# Fitting a minibinder to a sulfur transfer protein

How does a small helical protein cover a greasy patch that has charges scattered through it? The target, a sulfur transfer protein involved in thiamine biosynthesis from Cyanophyceae, presents valines, prolines and a tryptophan alongside glutamates and a histidine. Burying nonpolar surface is generally favorable, but polar groups that lose their water need new partners.

Target sequence: MTPATAFWLNGTAHACRPGLSVAVLLGELGWQEKPVVIEYNGEVLHRPWWVSTPIQAGDKIEVVTIVGGG

Starting minibinder, 91 residues: SITPRQILDLIDDDLSAMREILKDPKTAEKDAETLKRIRNLLKGIFKELVKEAGKLKDVREKSADFKKRMKEIEKDIDKVAALIRAALAAQ

In silico complex, binder last:
Amino acid sequence: MTPATAFWLNGTAHACRPGLSVAVLLGELGWQEKPVVIEYNGEVLHRPWWVSTPIQAGDKIEVVTIVGGG
Amino acid sequence: SITPRQILDLIDDDLSAMREILKDPKTAEKDAETLKRIRNLLKGIFKELVKEAGKLKDVREKSADFKKRMKEIEKDIDKVAALIRAALAAQ
């Protein structure tokens, strides 16, 4: 049963909250300045749509980026 | 609304990001799970390209340049797929 207030990020459950968007999530992870590719609910989510995509309960988000000091 | 050419530009951007991720020597998390995520994303990009190809049958813009661009993107997808296969085989 998917929690009513959680979404999935790379297979791990995270709490939803008002105002959370894909762009906000990436900013909190420190990934907004990196090469990033995102799948949102089974479809590729292109960069211009990150700021306008709210994260809702049950959403499945896969994010891939580099892991490095820059 | 976004045009078919703009979609191809966005696909190119995502493929470029994938190549950077796959080539970065500091990406210590290139384990099988991460590589499978990239492969799934690449499948999504291919699905998007196929959808745009289908739209060519329904719209007036059938330029040789647009078709050439789509073939080039398909070749880039194949190159990224090869990088993923090589990386998985090295696991």

All structures and binding outcomes here are computed, and none comes from an experiment.

At the start, the binder's helix 1 runs from the target's H46 and P48 to its P35 and I66, while helix 3 crosses strand residues V37, E39, E62 and V64. Each trial applies substitutions to the working design, the best so far, and is compared with it.

## 1. What does E20→M/I21→F do?

It is predicted to impair binding severely. The binder's E20 rests on target P35, and its I21 nestles among target P35, V64, T65 and I66. The variant cannot be placed reliably. Phenylalanine may be too bulky there, though methionine could share the blame.

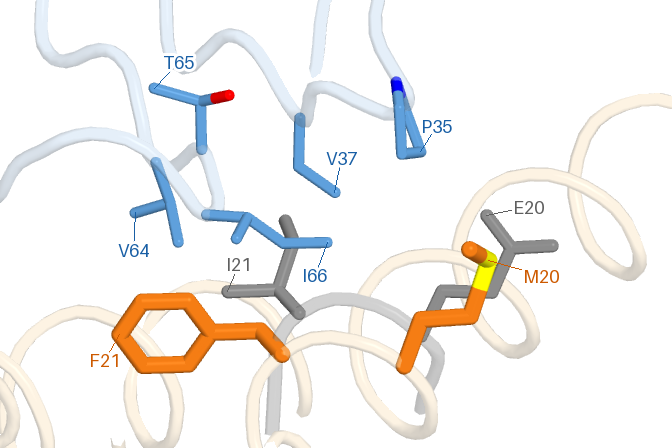
I21→F and E20→M, old side chains gray and new ones orange, with target P35, V64, T65 and I66 in blue. In every panel, a dashed line is a polar contact in that particular model; some don't hold up in repeat predictions, and the text doesn't count them.

## 2. How does L10→M/M18→I/D78→N fare?

These substitutions are predicted to be tolerated, with no clear gain, so the starting design stays. Methionine, nonpolar like leucine, keeps the contacts with target H46 and P48. The shorter isoleucine only grazes target V37, and binder position 78 has no lasting contact either way.

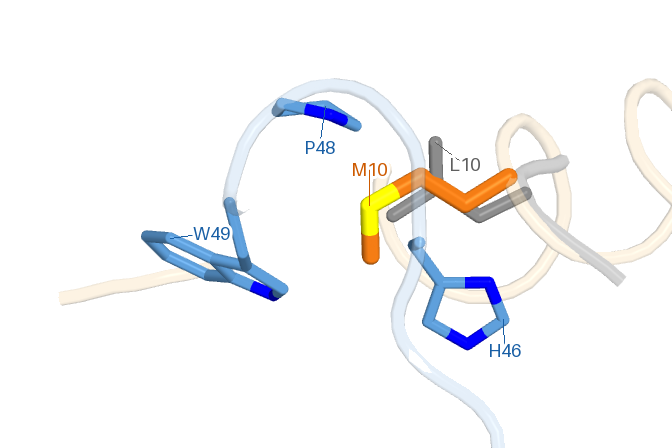
L10→M beside target H46, P48 and W49.

## 3. What comes of L10→K/I21→T/L41→I?

The result is a large predicted loss, with no dependable binding geometry. The binder's L41 originally lies against target V37, I38, E39 and V64. Isoleucine branches closer to the backbone and may fit poorly, while lysine and threonine bring polarity to formerly nonpolar contacts.

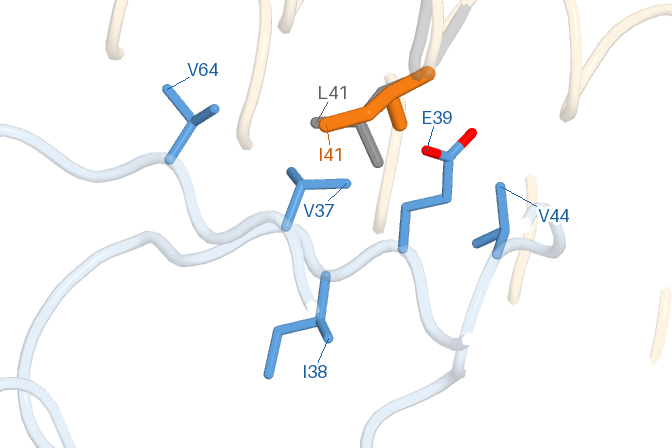
L41→I, overlaid on the earlier pose, with target V37, I38, E39 and V64.

## 4. What about D24→N/R37→F?

This pair is far inferior by the score. The binder's D24 touches target I66, while its R37 forms a salt bridge with target E62 and a hydrogen bond to the backbone of target N10. Phenylalanine's side chain can make neither, which may explain why no convincing complex emerges.

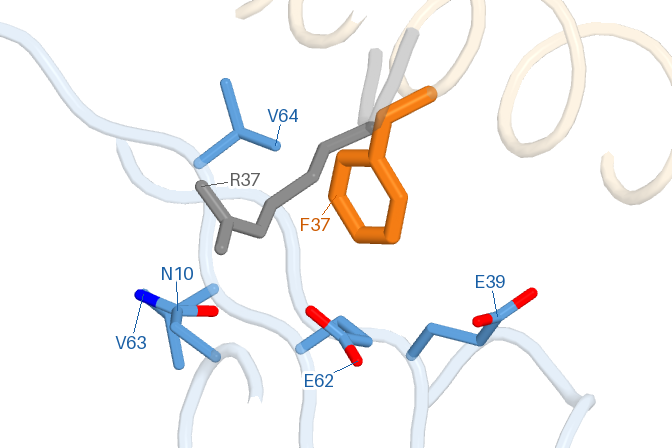
R37→F near target N10, E62 and V64.

## 5. How does E20→Y/R37→N compare?

It is predicted to be very damaging, and the binder's placement becomes uncertain. Asparagine can form hydrogen bonds, but it is neutral and probably too short to span target N10 and E62. Tyrosine also adds bulk beside target P35.

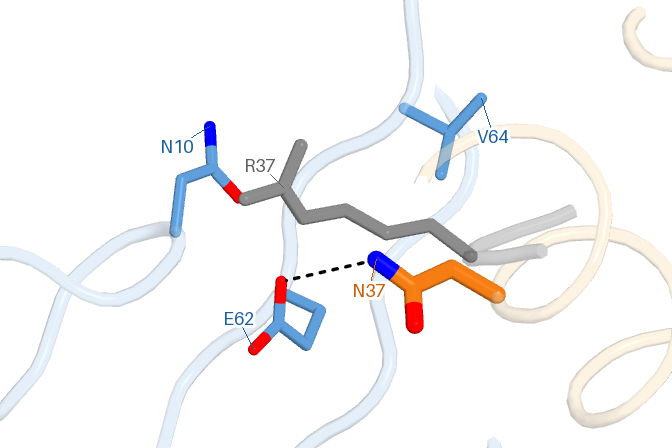
R37→N with target N10, E62 and V64.

## 6. What follows from I7→Q/M18→I/D24→N/E33→K?

The combination is predicted to improve binding and becomes the working design. Binder Q7 now brushes target H46, binder I18 and N24 preserve the contacts with target V37 and I66 respectively, and binder K33 has no steady partner.

Such similar contacts do not explain the gain. Shedding negative charge may suit a site bearing glutamates. D24→N also appears in trial 4, which points suspicion there toward R37→F.

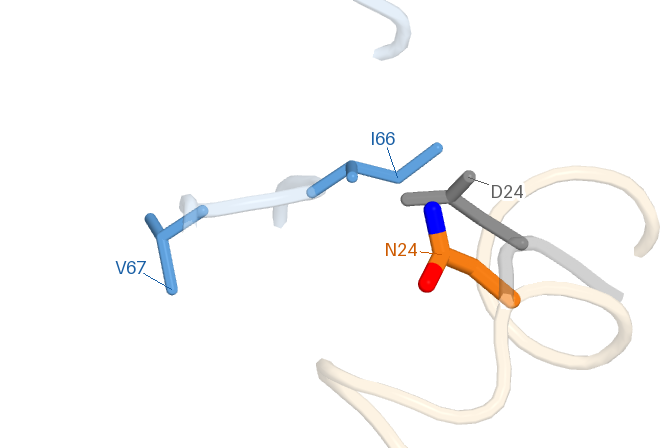
D24→N beside target I66 and V67.

## 7. What happens with I2→R/D14→N/A53→Y?

The variant is superior by the score, and all three substitutions carry forward. Binder R2 still leans on target W49. Like the aspartate before it, binder N14 touches target V37 and hydrogen-bonds to H46, while binder Y53 makes no regular contact.

The binder shifts, however. Its L41 trades target V37 for E62, its I45 picks up V37, and its L42 takes over from its R37 and I38 against target V64. This reseating may underlie the gain, but no single substitution can claim it.

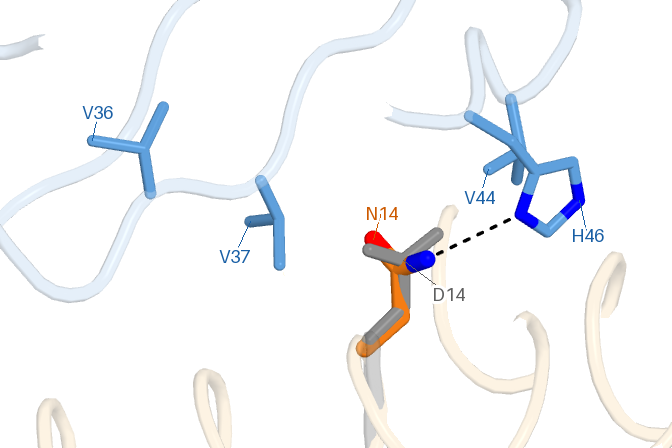
D14→N with target V37, V44 and H46.

## 8. Where does I18→R/E29→I/E52→N lead?

It leads to a steep predicted loss and an unresolved pose. Binder I18 lightly touches target V37, a nonpolar neighbor unlikely to welcome arginine's charge. Binder E52 hydrogen-bonds to target H46, which the shorter asparagine might not reach. Binder E29 has no steady contact to lose.

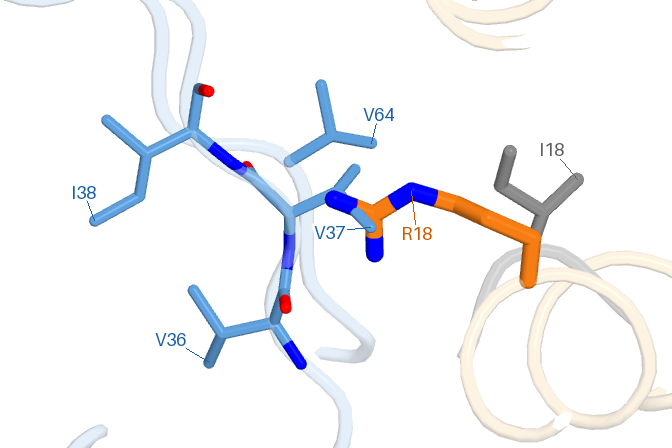
I18→R, overlaid on the earlier pose, near target V36, V37 and V64.

## 9. What is the effect of Q7→K/R37→L/L49→S?

Binding is predicted to be greatly impaired. Leucine lies against target E62 and V64 but gives up arginine's salt bridge and its hydrogen bond to target N10. Serine loses the contact with target V44, and lysine the faint one with target H46. The new packing apparently cannot repay these losses.

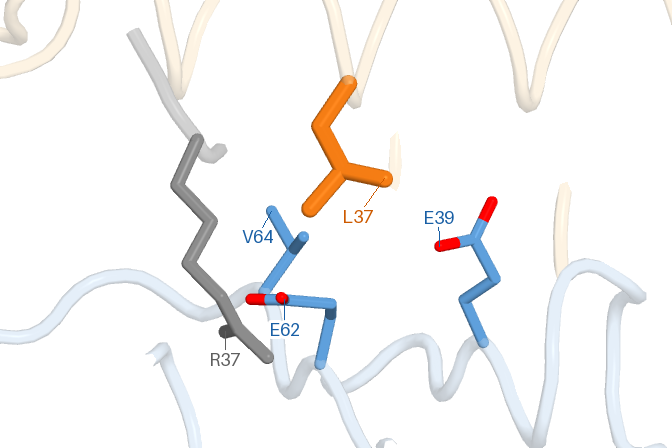
R37→L, with the old binder overlaid on the new pose, beside target E39, E62 and V64.

## 10. How does I18→Y/N24→L/R37→Q/I45→H turn out?

By the score it is much inferior, and the complex is too uncertain to interpret. Binder I45 had covered target V37 and E39, where a polar histidine ring may sit awkwardly. Glutamine also removes the charge facing target E62, and the substitutions near target V37 and I66 could contribute.

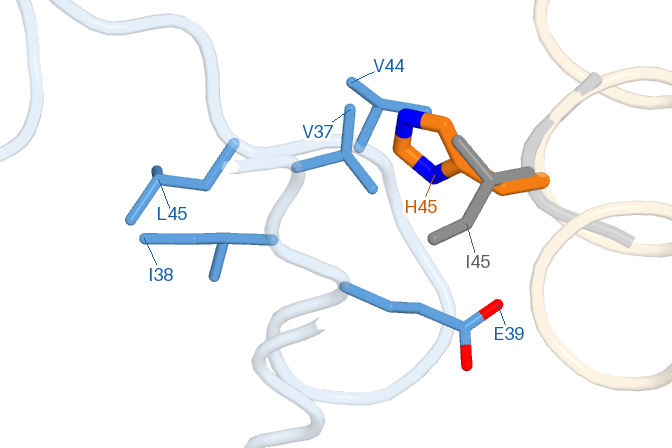
I45→H, overlaid on the earlier pose, with target V37, E39 and V44.

## 11. What does R2→Y/I11→S/E29→N/R37→N bring?

It brings a large predicted loss, leaving no trustworthy pose. As in trial 5, asparagine cannot supply the salt bridge to target E62. That is a plausible cause, although the binder residues touching target W49 and skimming H46 change too.

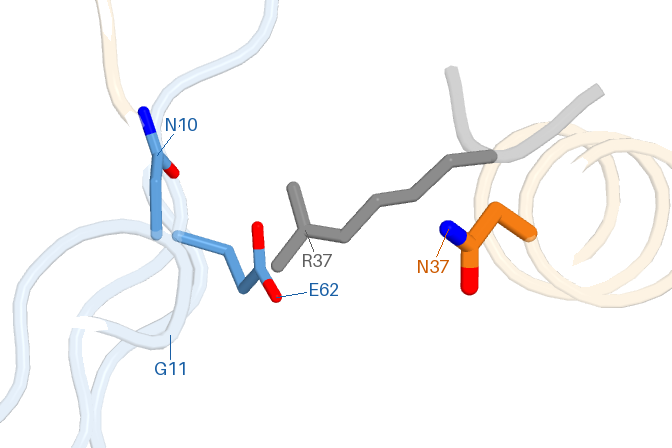
R37→N near target N10, G11 and E62.

## 12. And N14→H/I21→M/I45→Y?

This set is predicted to be highly damaging, and no clear binding mode appears. Rings replace the binder's N14 and I45, both against target V37, while flexible methionine replaces the branched isoleucine between target P35 and I66. Crowding is a reasonable guess.

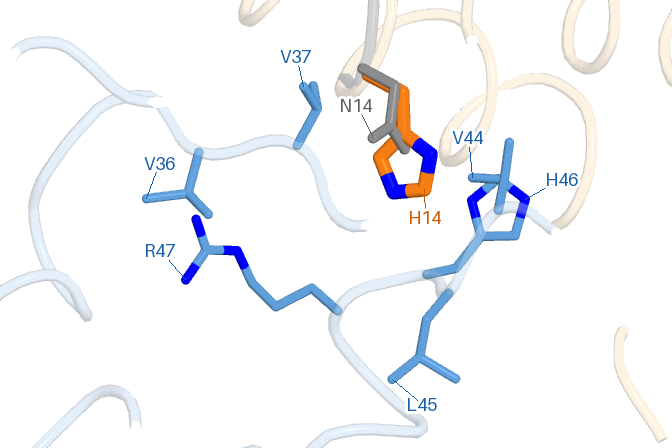
N14→H, overlaid on the earlier pose, with target V37, V44 and H46.

## 13. How does R2→I/E48→K perform?

The pair is predicted to be advantageous and enters the working design. Binder E48 only skimmed target G42 and V44. Lysine forms a salt bridge with target E39, hydrogen-bonds to the G42 backbone and lies along V44. Elsewhere, binder K30 gains contact with target V67.

Lysine's hydrocarbon stem and positive tip seem well matched to this mixed surface. The restored isoleucine, still against target W49, may also contribute.

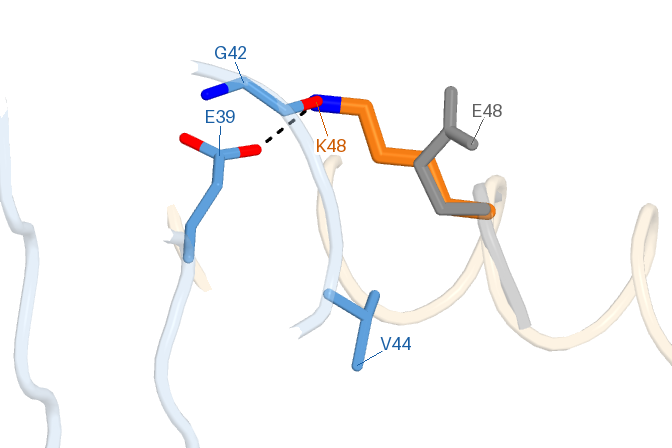
E48→K with target E39, G42 and V44.

## 14. What results from I38→V/I45→P?

It is inferior by the score. Valine makes only glancing contacts, and proline still meets target V37 and E39. Yet binder K30 and R37 lose their hydrogen bonds to the target backbone, and binder N14 leaves target V37. Proline may distort helix 3, with effects beyond its own position.

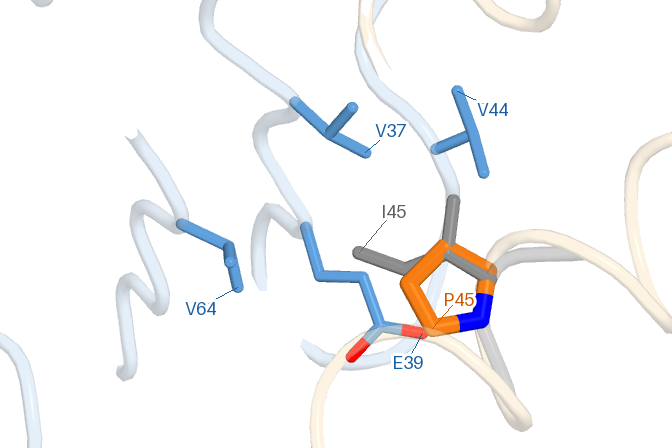
I45→P beside target V37, E39 and V44.

## 15. What does E20→V/I21→G/N24→V/L41→H change?

The predicted loss is large. The valines keep their contacts with target P35 and I66, and histidine adds a hydrogen bond to target E39. Glycine, however, retains only a trace of isoleucine's packing, and binder K30 lets go of target V67. The lost contacts probably outweigh the new bond.

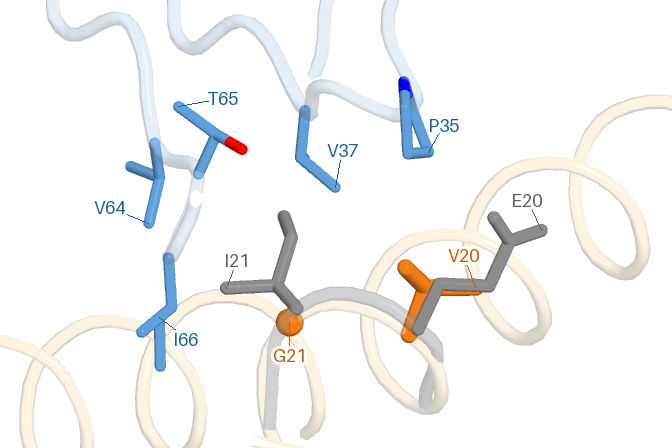
I21→G and E20→V with target P35, V64, T65 and I66.

## 16. How does N24→S/K55→G/E72→V/L88→K fare?

It is predicted to impair binding sharply. Serine still touches target I66, and the other positions have no steady target contact before or after. Packing around target V64 rearranges, and binder K30 loses its hydrogen bond to target V67. The cause is unclear, though glycine or the other helix substitutions might unsettle the fold.

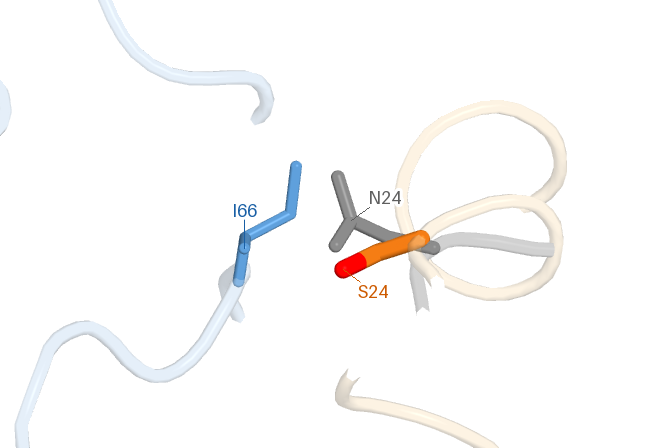
N24→S beside target I66.

## What this target wants

The best design comes from trial 13 and is far superior to the start by the score. It carries I7→Q/D14→N/M18→I/D24→N/E33→K/E48→K/A53→Y, with position 2 back at isoleucine.

Final sequence: SITPRQQLDLIDDNLSAIREILKNPKTAEKDAKTLKRIRNLLKGIFKKLVKEYGKLKDVREKSADFKKRMKEIEKDIDKVAALIRAALAAQ

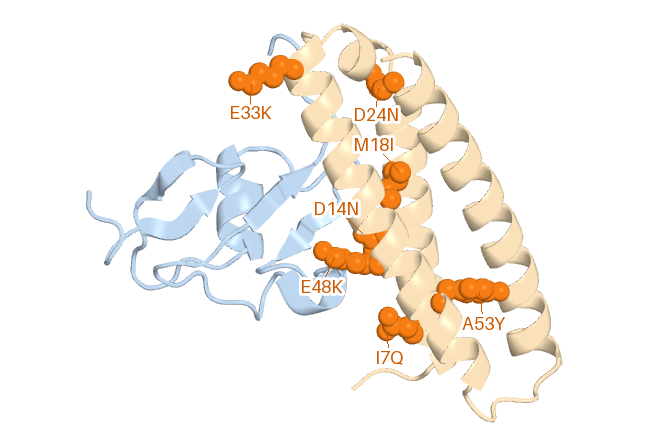
The final complex, target pale blue and binder pale orange, with side chains that differ from the start as orange spheres.

The predictions favor an aliphatic center: binder I21 among target P35, V64, T65 and I66, binder L41 and L42 on target V64, and binder I45 on target V37. Toward target H46, P48 and W49, they favor nonpolar cover from binder L10 and I2, with methionine tolerated at 10 and arginine workable at 2.

Around that center, they favor long, positive side chains that pair with a glutamate and also reach the backbone: binder R37 with target E62 and N10, and binder K48 with target E39 and G42. Binder N14 and E52 offer hydrogen bonds to target H46, and binder K30 to the backbone of target V67.

Because substitutions always come in groups here, the warnings are inferences. The predictions argue against replacing the binder's R37, reshaping its I21 or L41, putting aromatic rings or proline at its position 45, and assuming that residues away from the interface are free to change.